# Designing a minibinder for a DUF503 domain-containing protein

The target is a DUF503 domain-containing protein from Actinomycetota bacterium.

Target sequence: MGAGFVGILTVDLHLPEAQSLKHKRRELLRVKQGLVRHLGASVAEVDHHDLWQRCQLSLAVVAREAGEVAAQLEQASRRLGTDPEWQVMLEQREVLDIEGDLA

Starting binder: MSLEELLKMFMEDFNRLKKQFGSHAAEFYKAIARALQKYIRRRLKEEDDEEELREIVKRAARLLARVSRRIAAREAAKEA

Modelled complex:
């Protein structure tokens, strides 16, 4: 049985209705909490911290099988893509084997 | 390798990335490291085989080192 797989989803998000950084922070907290609650993902804001209408998020999930990871990344992508406030501008996915490459 | 050694490596690499490239680079690394930490803690509760557990932690450490190097390379390319 392998050590597991890591899935990484990085998204660039736009919040067209934002009126302040406080407004962005509230909407971002809601999205992050949903990802944590429903997927068990670890989520970080990785860019655009000072912009009212933009955010870059990275999230990571880990599971024993690659298929489980891929399904969780797809679910996260769908959740973000159907959010009423945030618009997904760019998305990147990666699945990494915890066993790693031999040198 | 123990979970404590992995967490020490995580903190060292996180601090290094933050110092060199700023909080944004370090936060990306942190998200991955935290996901691995949570996964390994679950495996520790489920797995009785000490050798298997040590191997999982060792491979996670190798993955984190790879991720750290990839982030550093990406950030260095932006600055060049």
């Amino acid at each position: 049985m392998g050590a597991g797989f890591v899935g990484i989803l990085t998204v660039d998000l736009h919040l067209p209705e934002a009126q302040s950084l406080k407004h962005k922070r509230r909407e971002l907290l809601r999205v992050k909490q949903g990802l944590v609650r429903h997927l068990g993902a670890s989520v970080a804001e990785v860019d655009h911290h000072d912009l009212w209408q933009r955010c870059q998020l990275s999230l990571a999930v880990v599971a024993r099988e690659a298929g489980e990871v891929a399904a969780q990344l797809e679910q996260a992508s769908r959740r973000l893509g159907t959010d009423p406030e945030w618009q997904v501008m760019l998305e990147q996915r990666e699945v990494l084997d915890i066993e790693g490459d031999l040198a | 390798m123990s979970l404590e050694e992995l967490l020490k490596m995580f903190m060292e690499d996180f601090n290094r990335l933050k110092k060199q490239f700023g909080s944004h680079a370090a936060e990306f690394y942190k998200a991955i490291a935290r996901a691995l930490q949570k996964y390994i803690r679950r495996r520790l509760k489920e797995e009785d085989d000490e050798e298997e557990l040590r191997e999982i932690v060792k491979r996670a450490a190798r993955l984190l080192a790879r991720v750290s190097r990839r982030i550093a390379a990406r950030e260095a390319a932006k600055e060049a």

All structures and outcomes here are computed by a prediction model, and none was measured in the lab.

## Step 1: L36→M

Problem: What does L36→M do in the binder's helix 3?

Solution: Predicted affinity decreases sharply, so the starting design remains the running best. L36 rests against the target's hydrophobic V6, V62 and I98, and with methionine the model finds no reliable pose. This patch may need leucine's branched shape as well as its hydrophobicity.

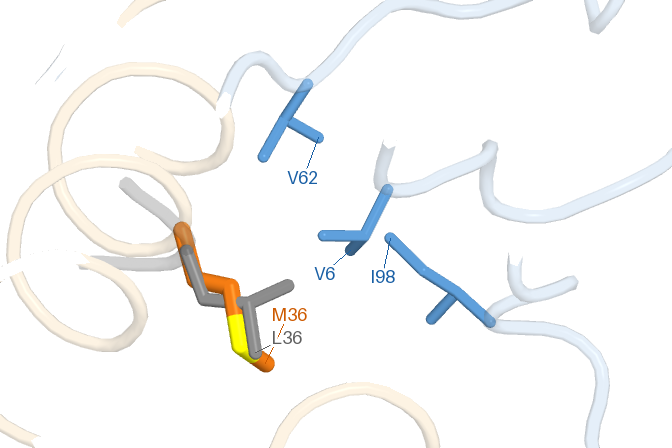
L36→M beside target V6, V62 and I98, with the old side chain gray, the new one orange and target residues blue. Dashes in these pictures mark polar contacts in a single prediction; the text goes by what most predictions agree on, which may be fewer bonds.

## Step 2: R70→Y

Problem: How does R70→Y fare in the binder's helix 4?

Solution: By the model, the design is far less likely to bind. Tyrosine touches target I8 and E94 but gives up arginine's salt bridge with E94, and binder I56 loses contact with target A3. The ring seems a poor substitute for the charge pair.

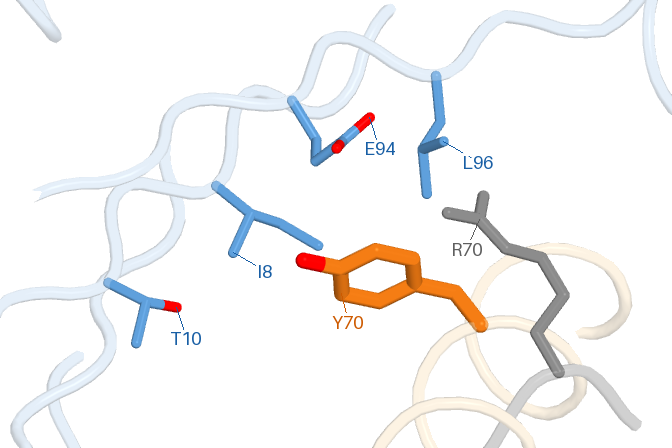
R70→Y with target I8, T10, E94 and L96.

## Step 3: A35→K

Problem: What follows from A35→K, in the binder's helix 3?

Solution: Predicted affinity falls steeply. A35 lies against target A60, and its backbone hydrogen-bonds to target S42. Lysine leaves the complex without a dependable pose, probably because a long, charged side chain cannot fit where the helix comes so close.

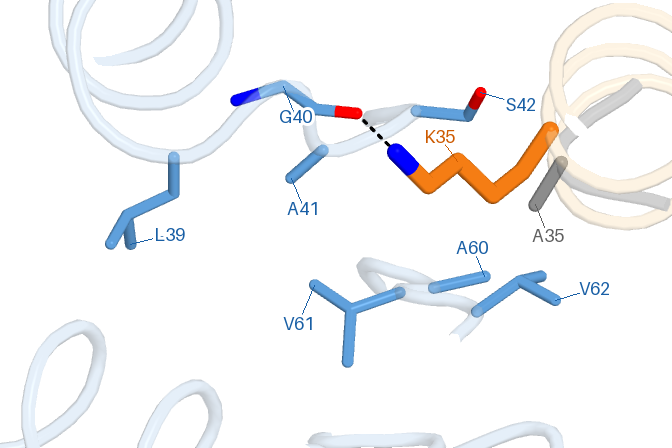
A35→K with target G40, S42, A60 and V62.

## Step 4: A35→H

Problem: And A35→H, at the same binder position?

Solution: The model rates binding as much less likely and again cannot place the binder with confidence. Histidine is shorter than lysine and usually neutral, which suggests that bulk beside target A60 is trouble enough.

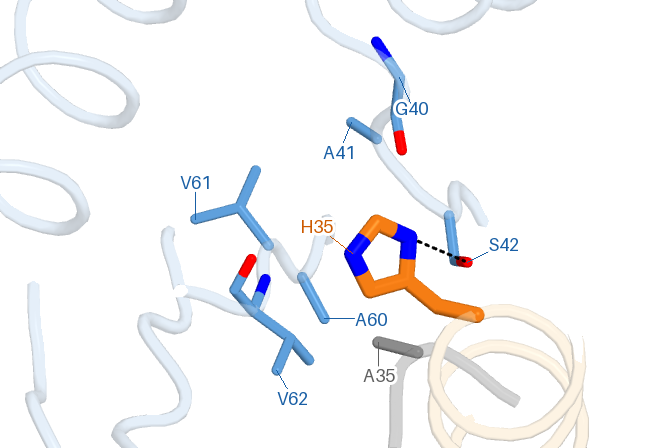
A35→H with target G40, S42, A60 and V62.

## Step 5: H24→K

Problem: What is the effect of H24→K, early in the binder's helix 3?

Solution: Predicted affinity decreases. Both side chains touch target V46 and H49, but lysine trades histidine's hydrogen bond to H49 for a salt bridge with target D47. In this pose, the new charge pair apparently does not repay the lost bond.

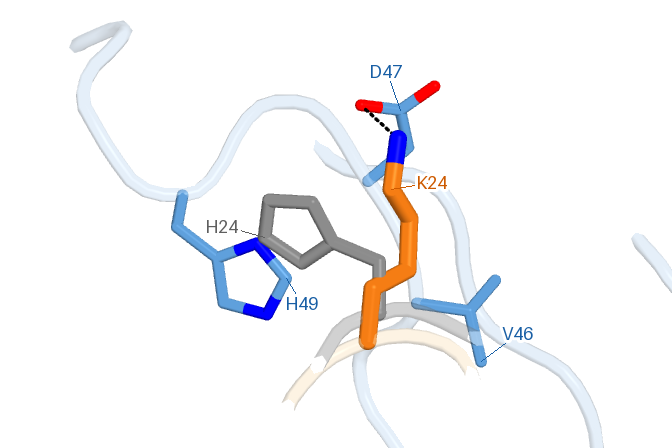
H24→K with target V46, D47 and H49.

## Step 6: E27→V

Problem: How does the binder respond to E27→V, a turn further along?

Solution: It becomes far less likely to bind, by the model, and no trustworthy pose emerges. E27 only grazes target A44, E45 and V46, so lost contacts hardly explain this. Valine's poor fit in helices may contribute.

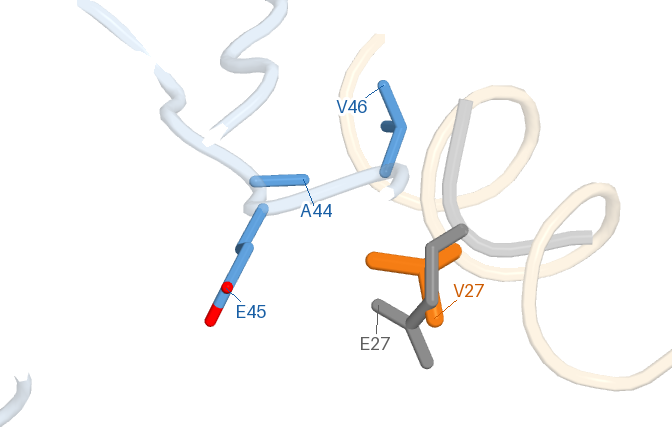
E27→V with target A44, E45 and V46.

## Step 7: R43→V

Problem: What happens with R43→V, late in the binder's helix 3?

Solution: There is a large decrease in predicted affinity, and the pose becomes uncertain. R43 sits near the like-charged target R64, but it also hydrogen-bonds to the backbone of target A3. Valine's side chain cannot make that bond, which may matter more than any repulsion relieved.

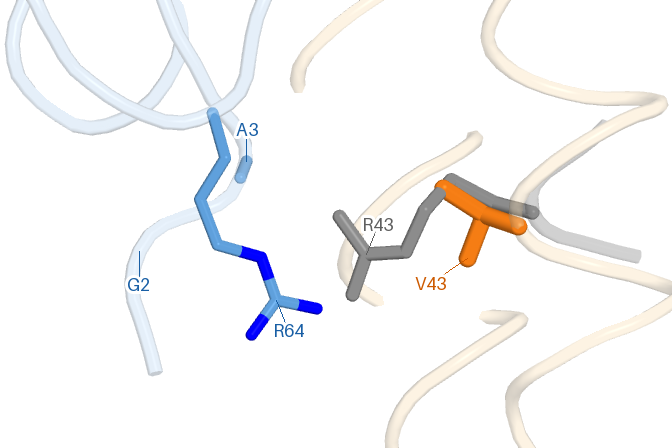
R43→V with target G2, A3 and R64.

## Step 8: L36→R

Problem: What does L36→R do to the binder?

Solution: Binding becomes much less likely in the model, which settles on no clear arrangement. Arginine would bring a charge into the nonpolar patch of target V6, V62 and I98. Together with the methionine result, this suggests a site selective for leucine's shape and chemistry.

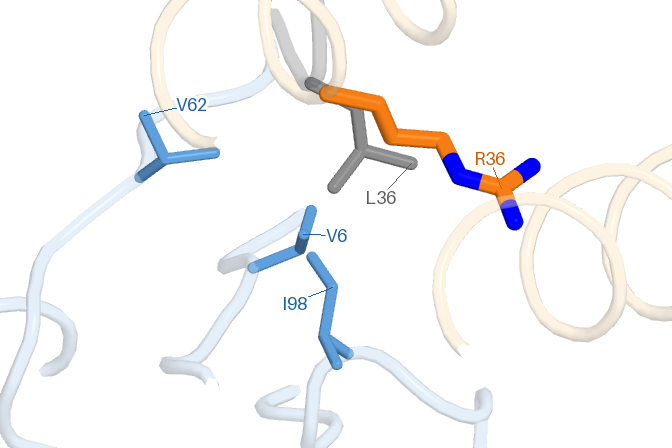
L36→R with target V6, V62 and I98.

## Step 9: R70→A

Problem: How does R70→A compare with the running best?

Solution: Predicted affinity decreases, though less than with tyrosine. Alanine loses the salt bridge with target E94 and makes no lasting contact of its own. Both swaps point to the value of that bridge, and tyrosine's bulk may carry an extra cost.

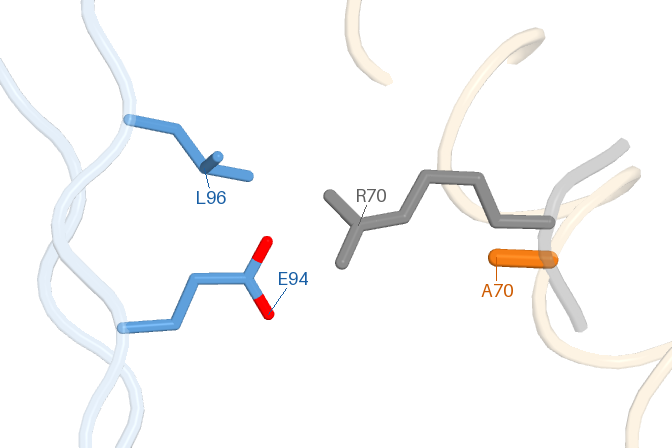
R70→A with target E94 and L96.

## Step 10: A31→I

Problem: What comes of A31→I, in the binder's helix 3?

Solution: Predicted affinity increases, and this design becomes the running best. Alanine touched only target S42. Isoleucine reaches the target's strand residues S42, A44, S58 and L59, and its backbone hydrogen-bonds to S42. The larger nonpolar side chain probably fills spare room over these strands, outweighing binder H24's loss of its contact and hydrogen bond with target H49.

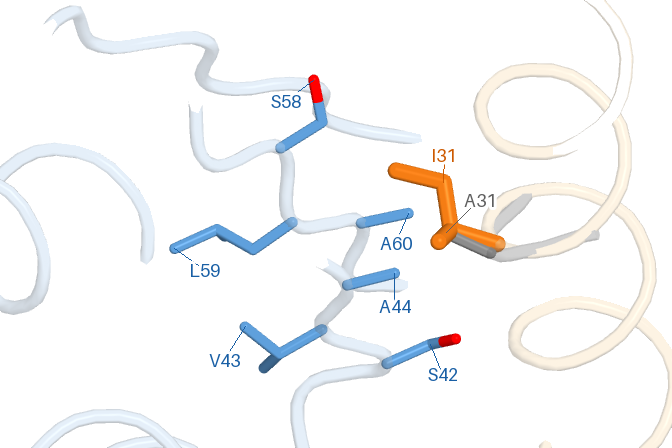
A31→I with target S42, A44, S58 and L59.

## Step 11: H24→K

Problem: What does H24→K do now that the binder carries I31?

Solution: Predicted affinity is about unchanged, and the swap is not kept. Histidine now touches target V46 and D47, whereas lysine touches V46 and hydrogen-bonds to target Q56. Elsewhere, binder F28 shifts from target I8 to V46, binder R43 gains a bond to target G2's backbone, and binder R59 leaves target A3. Unlike in step 5, there is no H49 bond to lose, which may explain the tolerance.

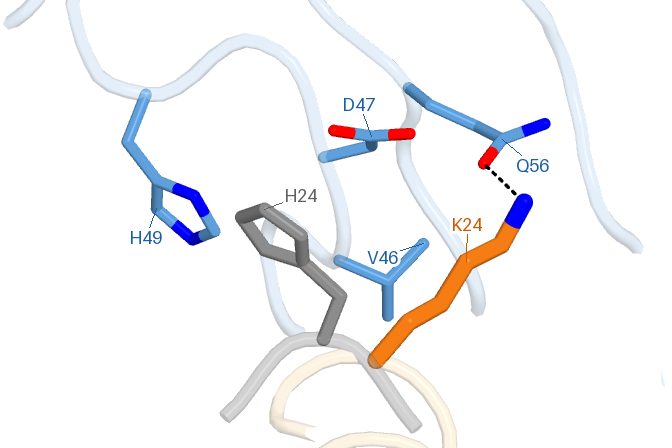
H24→K with target V46, D47, H49 and Q56.

## Step 12: H24→Y

Problem: And H24→Y, on the same running best?

Solution: The design is about as likely to bind as before, by the model, so H24 stays. Tyrosine leans on target H49 in place of V46 and D47, apparently an even exchange.

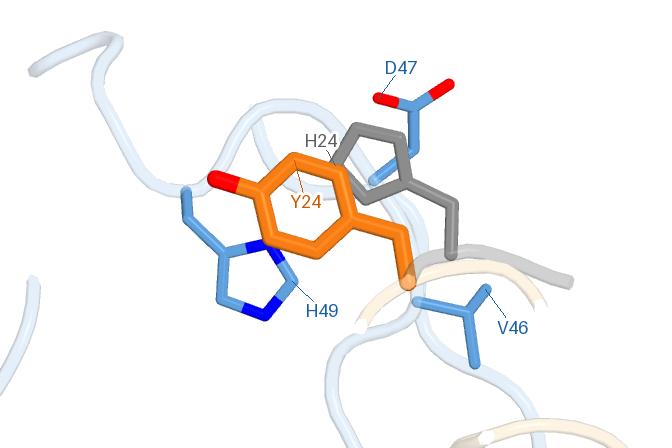
H24→Y with target V46, D47 and H49.

## Step 13: I32→R

Problem: How does I32→R fare in the binder's helix 3?

Solution: Predicted affinity drops greatly. I32 makes a hydrophobic contact with target I8, and the arginine variant has no convincing pose. Burying a long, charged side chain against this nonpolar strand residue is probably too costly.

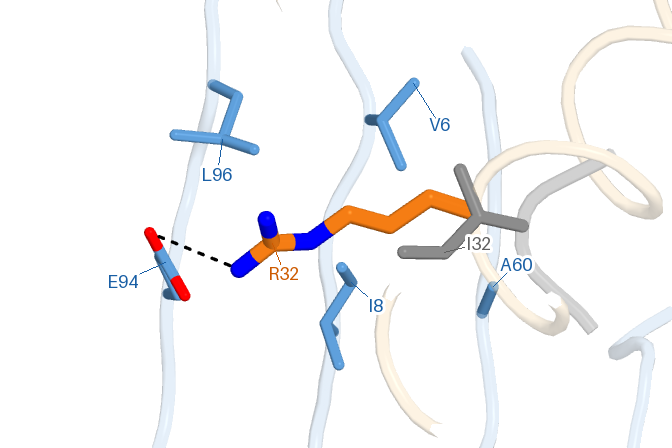
I32→R with target V6, I8, A60 and L96.

## Step 14: E27→K

Problem: What follows from reversing a binder charge with E27→K?

Solution: The design is more likely to bind, by the model, and becomes the running best, keeping I31. Where glutamate skimmed the surface, lysine lies against target V46 and H49. Binder H24 gains a hydrogen bond to target Q56, binder F28 moves from target I8 to T10 and V46, and binder R59 loses target A3.

Lysine's reach and helix-friendly shape, both lacking in valine, may be what helps. Its charge may also suit the target's nearby E45 and D47, though no salt bridge appears.

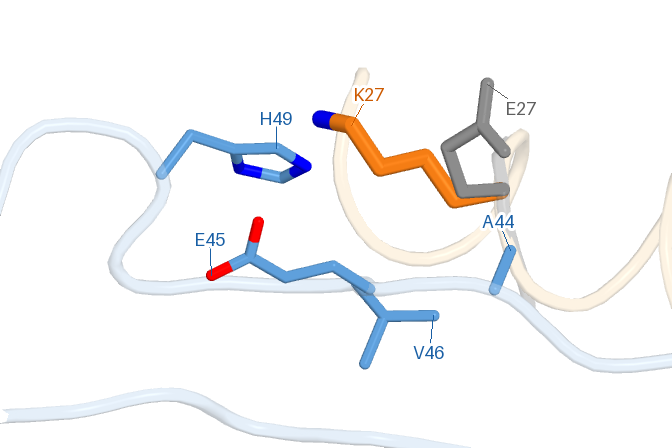
E27→K with target A44, E45, V46 and H49.

## Step 15: K18→S

Problem: What is the effect of K18→S, in the binder's helix 2?

Solution: Predicted affinity decreases sharply. Neither residue holds a contact with the target, so the cause is unclear, though serine may weaken the helix. The interface does shift: binder H24, K27 and F28 lose target Q56, V46 and T10, respectively. Meanwhile K27 hydrogen-bonds to target H49, F28 returns to target I8, and binder I31 touches target V43.

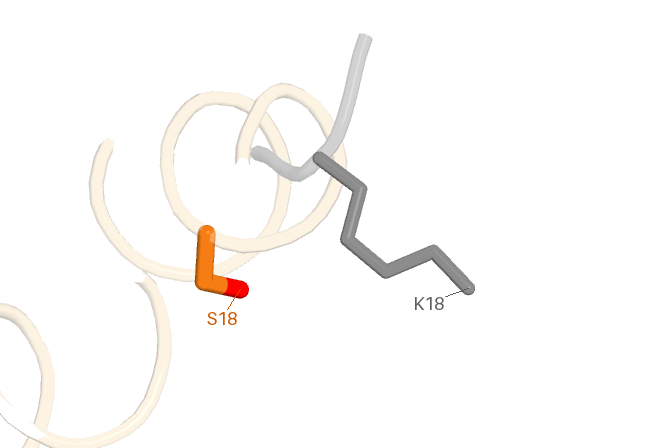
K18→S, with the old binder laid onto the new pose and no target residue close enough to draw.

## Step 16: A35→G

Problem: What happens to the binder with A35→G?

Solution: The model makes binding far less likely. Glycine loses alanine's contact with target A60 and only brushes target S42 and V62. Binder R34 loses its hydrogen bond to S42, and binder H24 trades its bond to target Q56 for one to target V46's backbone. Given the lysine and histidine results, alanine seems to match the space, while glycine leaves a gap and may loosen the helix.

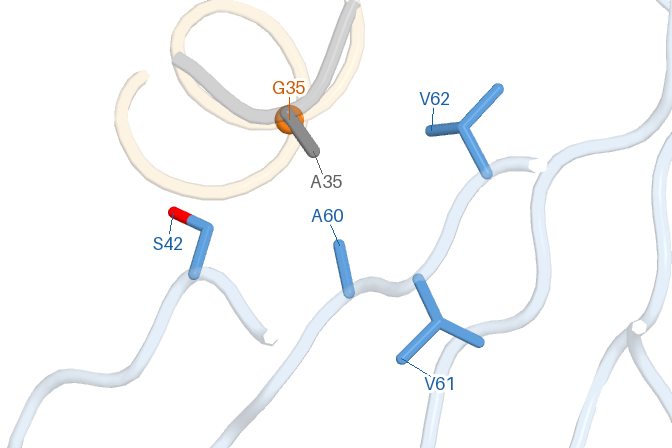
A35→G with target S42, A60 and V62.

## Step 17: Y39→F

Problem: What does Y39→F do in the binder's helix 3?

Solution: Predicted affinity falls by a wide margin. The ring still meets target V62, A63 and R64, but the contact with target A3 and the hydrogen bond to its backbone disappear. Binder I31 also loses target A60, while binder R34 and R43 lose their bonds to target S42 and G2. The tyrosine hydroxyl probably helps hold the helix in place.

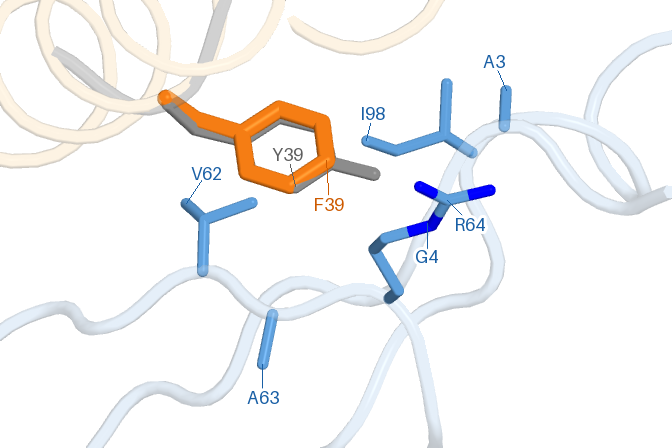
Y39→F with target A3, V62, A63 and R64.

## Step 18: E52→Y

Problem: How does E52→Y fare in the binder's helix 4?

Solution: Predicted affinity holds about steady, and the swap is not kept. Glutamate scarcely reaches target M1, while tyrosine hydrogen-bonds to its backbone. A bond to the chain's presumably mobile tip may be worth little.

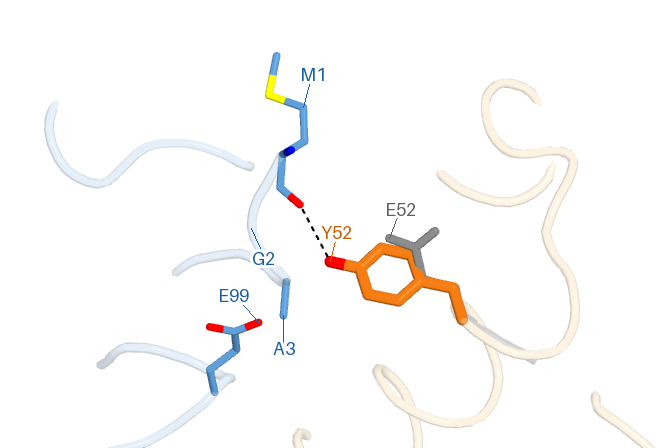
E52→Y with target M1, G2, A3 and E99.

## The overall best design

The best design, from step 14, carries A31→I + E27→K. Its predicted affinity is far higher than the starting binder's, and its interface is modelled with confidence.

Final binder: MSLEELLKMFMEDFNRLKKQFGSHAAKFYKIIARALQKYIRRRLKEEDDEEELREIVKRAARLLARVSRRIAAREAAKEA

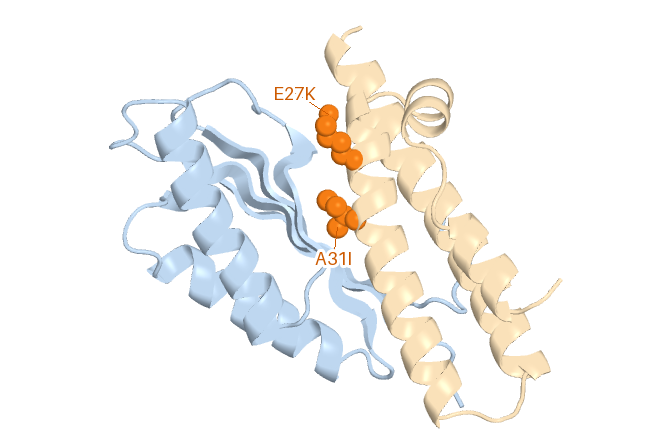
The whole final complex, with the target pale blue, the binder pale orange and the side chains changed by A31→I + E27→K as orange spheres.

## What this target wants from a binder

The predictions favor a helix laid closely across the target's strands, with nonpolar side chains fitted to each site. Binder position 31 benefits from isoleucine over target S42, A44, S58, L59 and A60. Position 35 suits alanine against target A60, position 32 isoleucine against target I8, and position 36 leucine against target V6 and V62. Binder F28 and L63 extend this nonpolar face, though neither was varied.

Around that core, the model favors polar anchors: binder Y39 and R43 bonding to the backbone at the target's N-terminus, and binder R70 pairing with target E94. Lysine is preferred at binder position 27, beside target V46 and H49. Position 24 is more permissive once I31 is present, and tyrosine at 52 brings no clear gain.

The predictions argue against arginine at binder positions 32 and 36, methionine at 36, a larger or smaller residue at 35, valine at 27 and any loss of the polar anchors. They also favor keeping binder K18, even though it makes no steady contact with the target.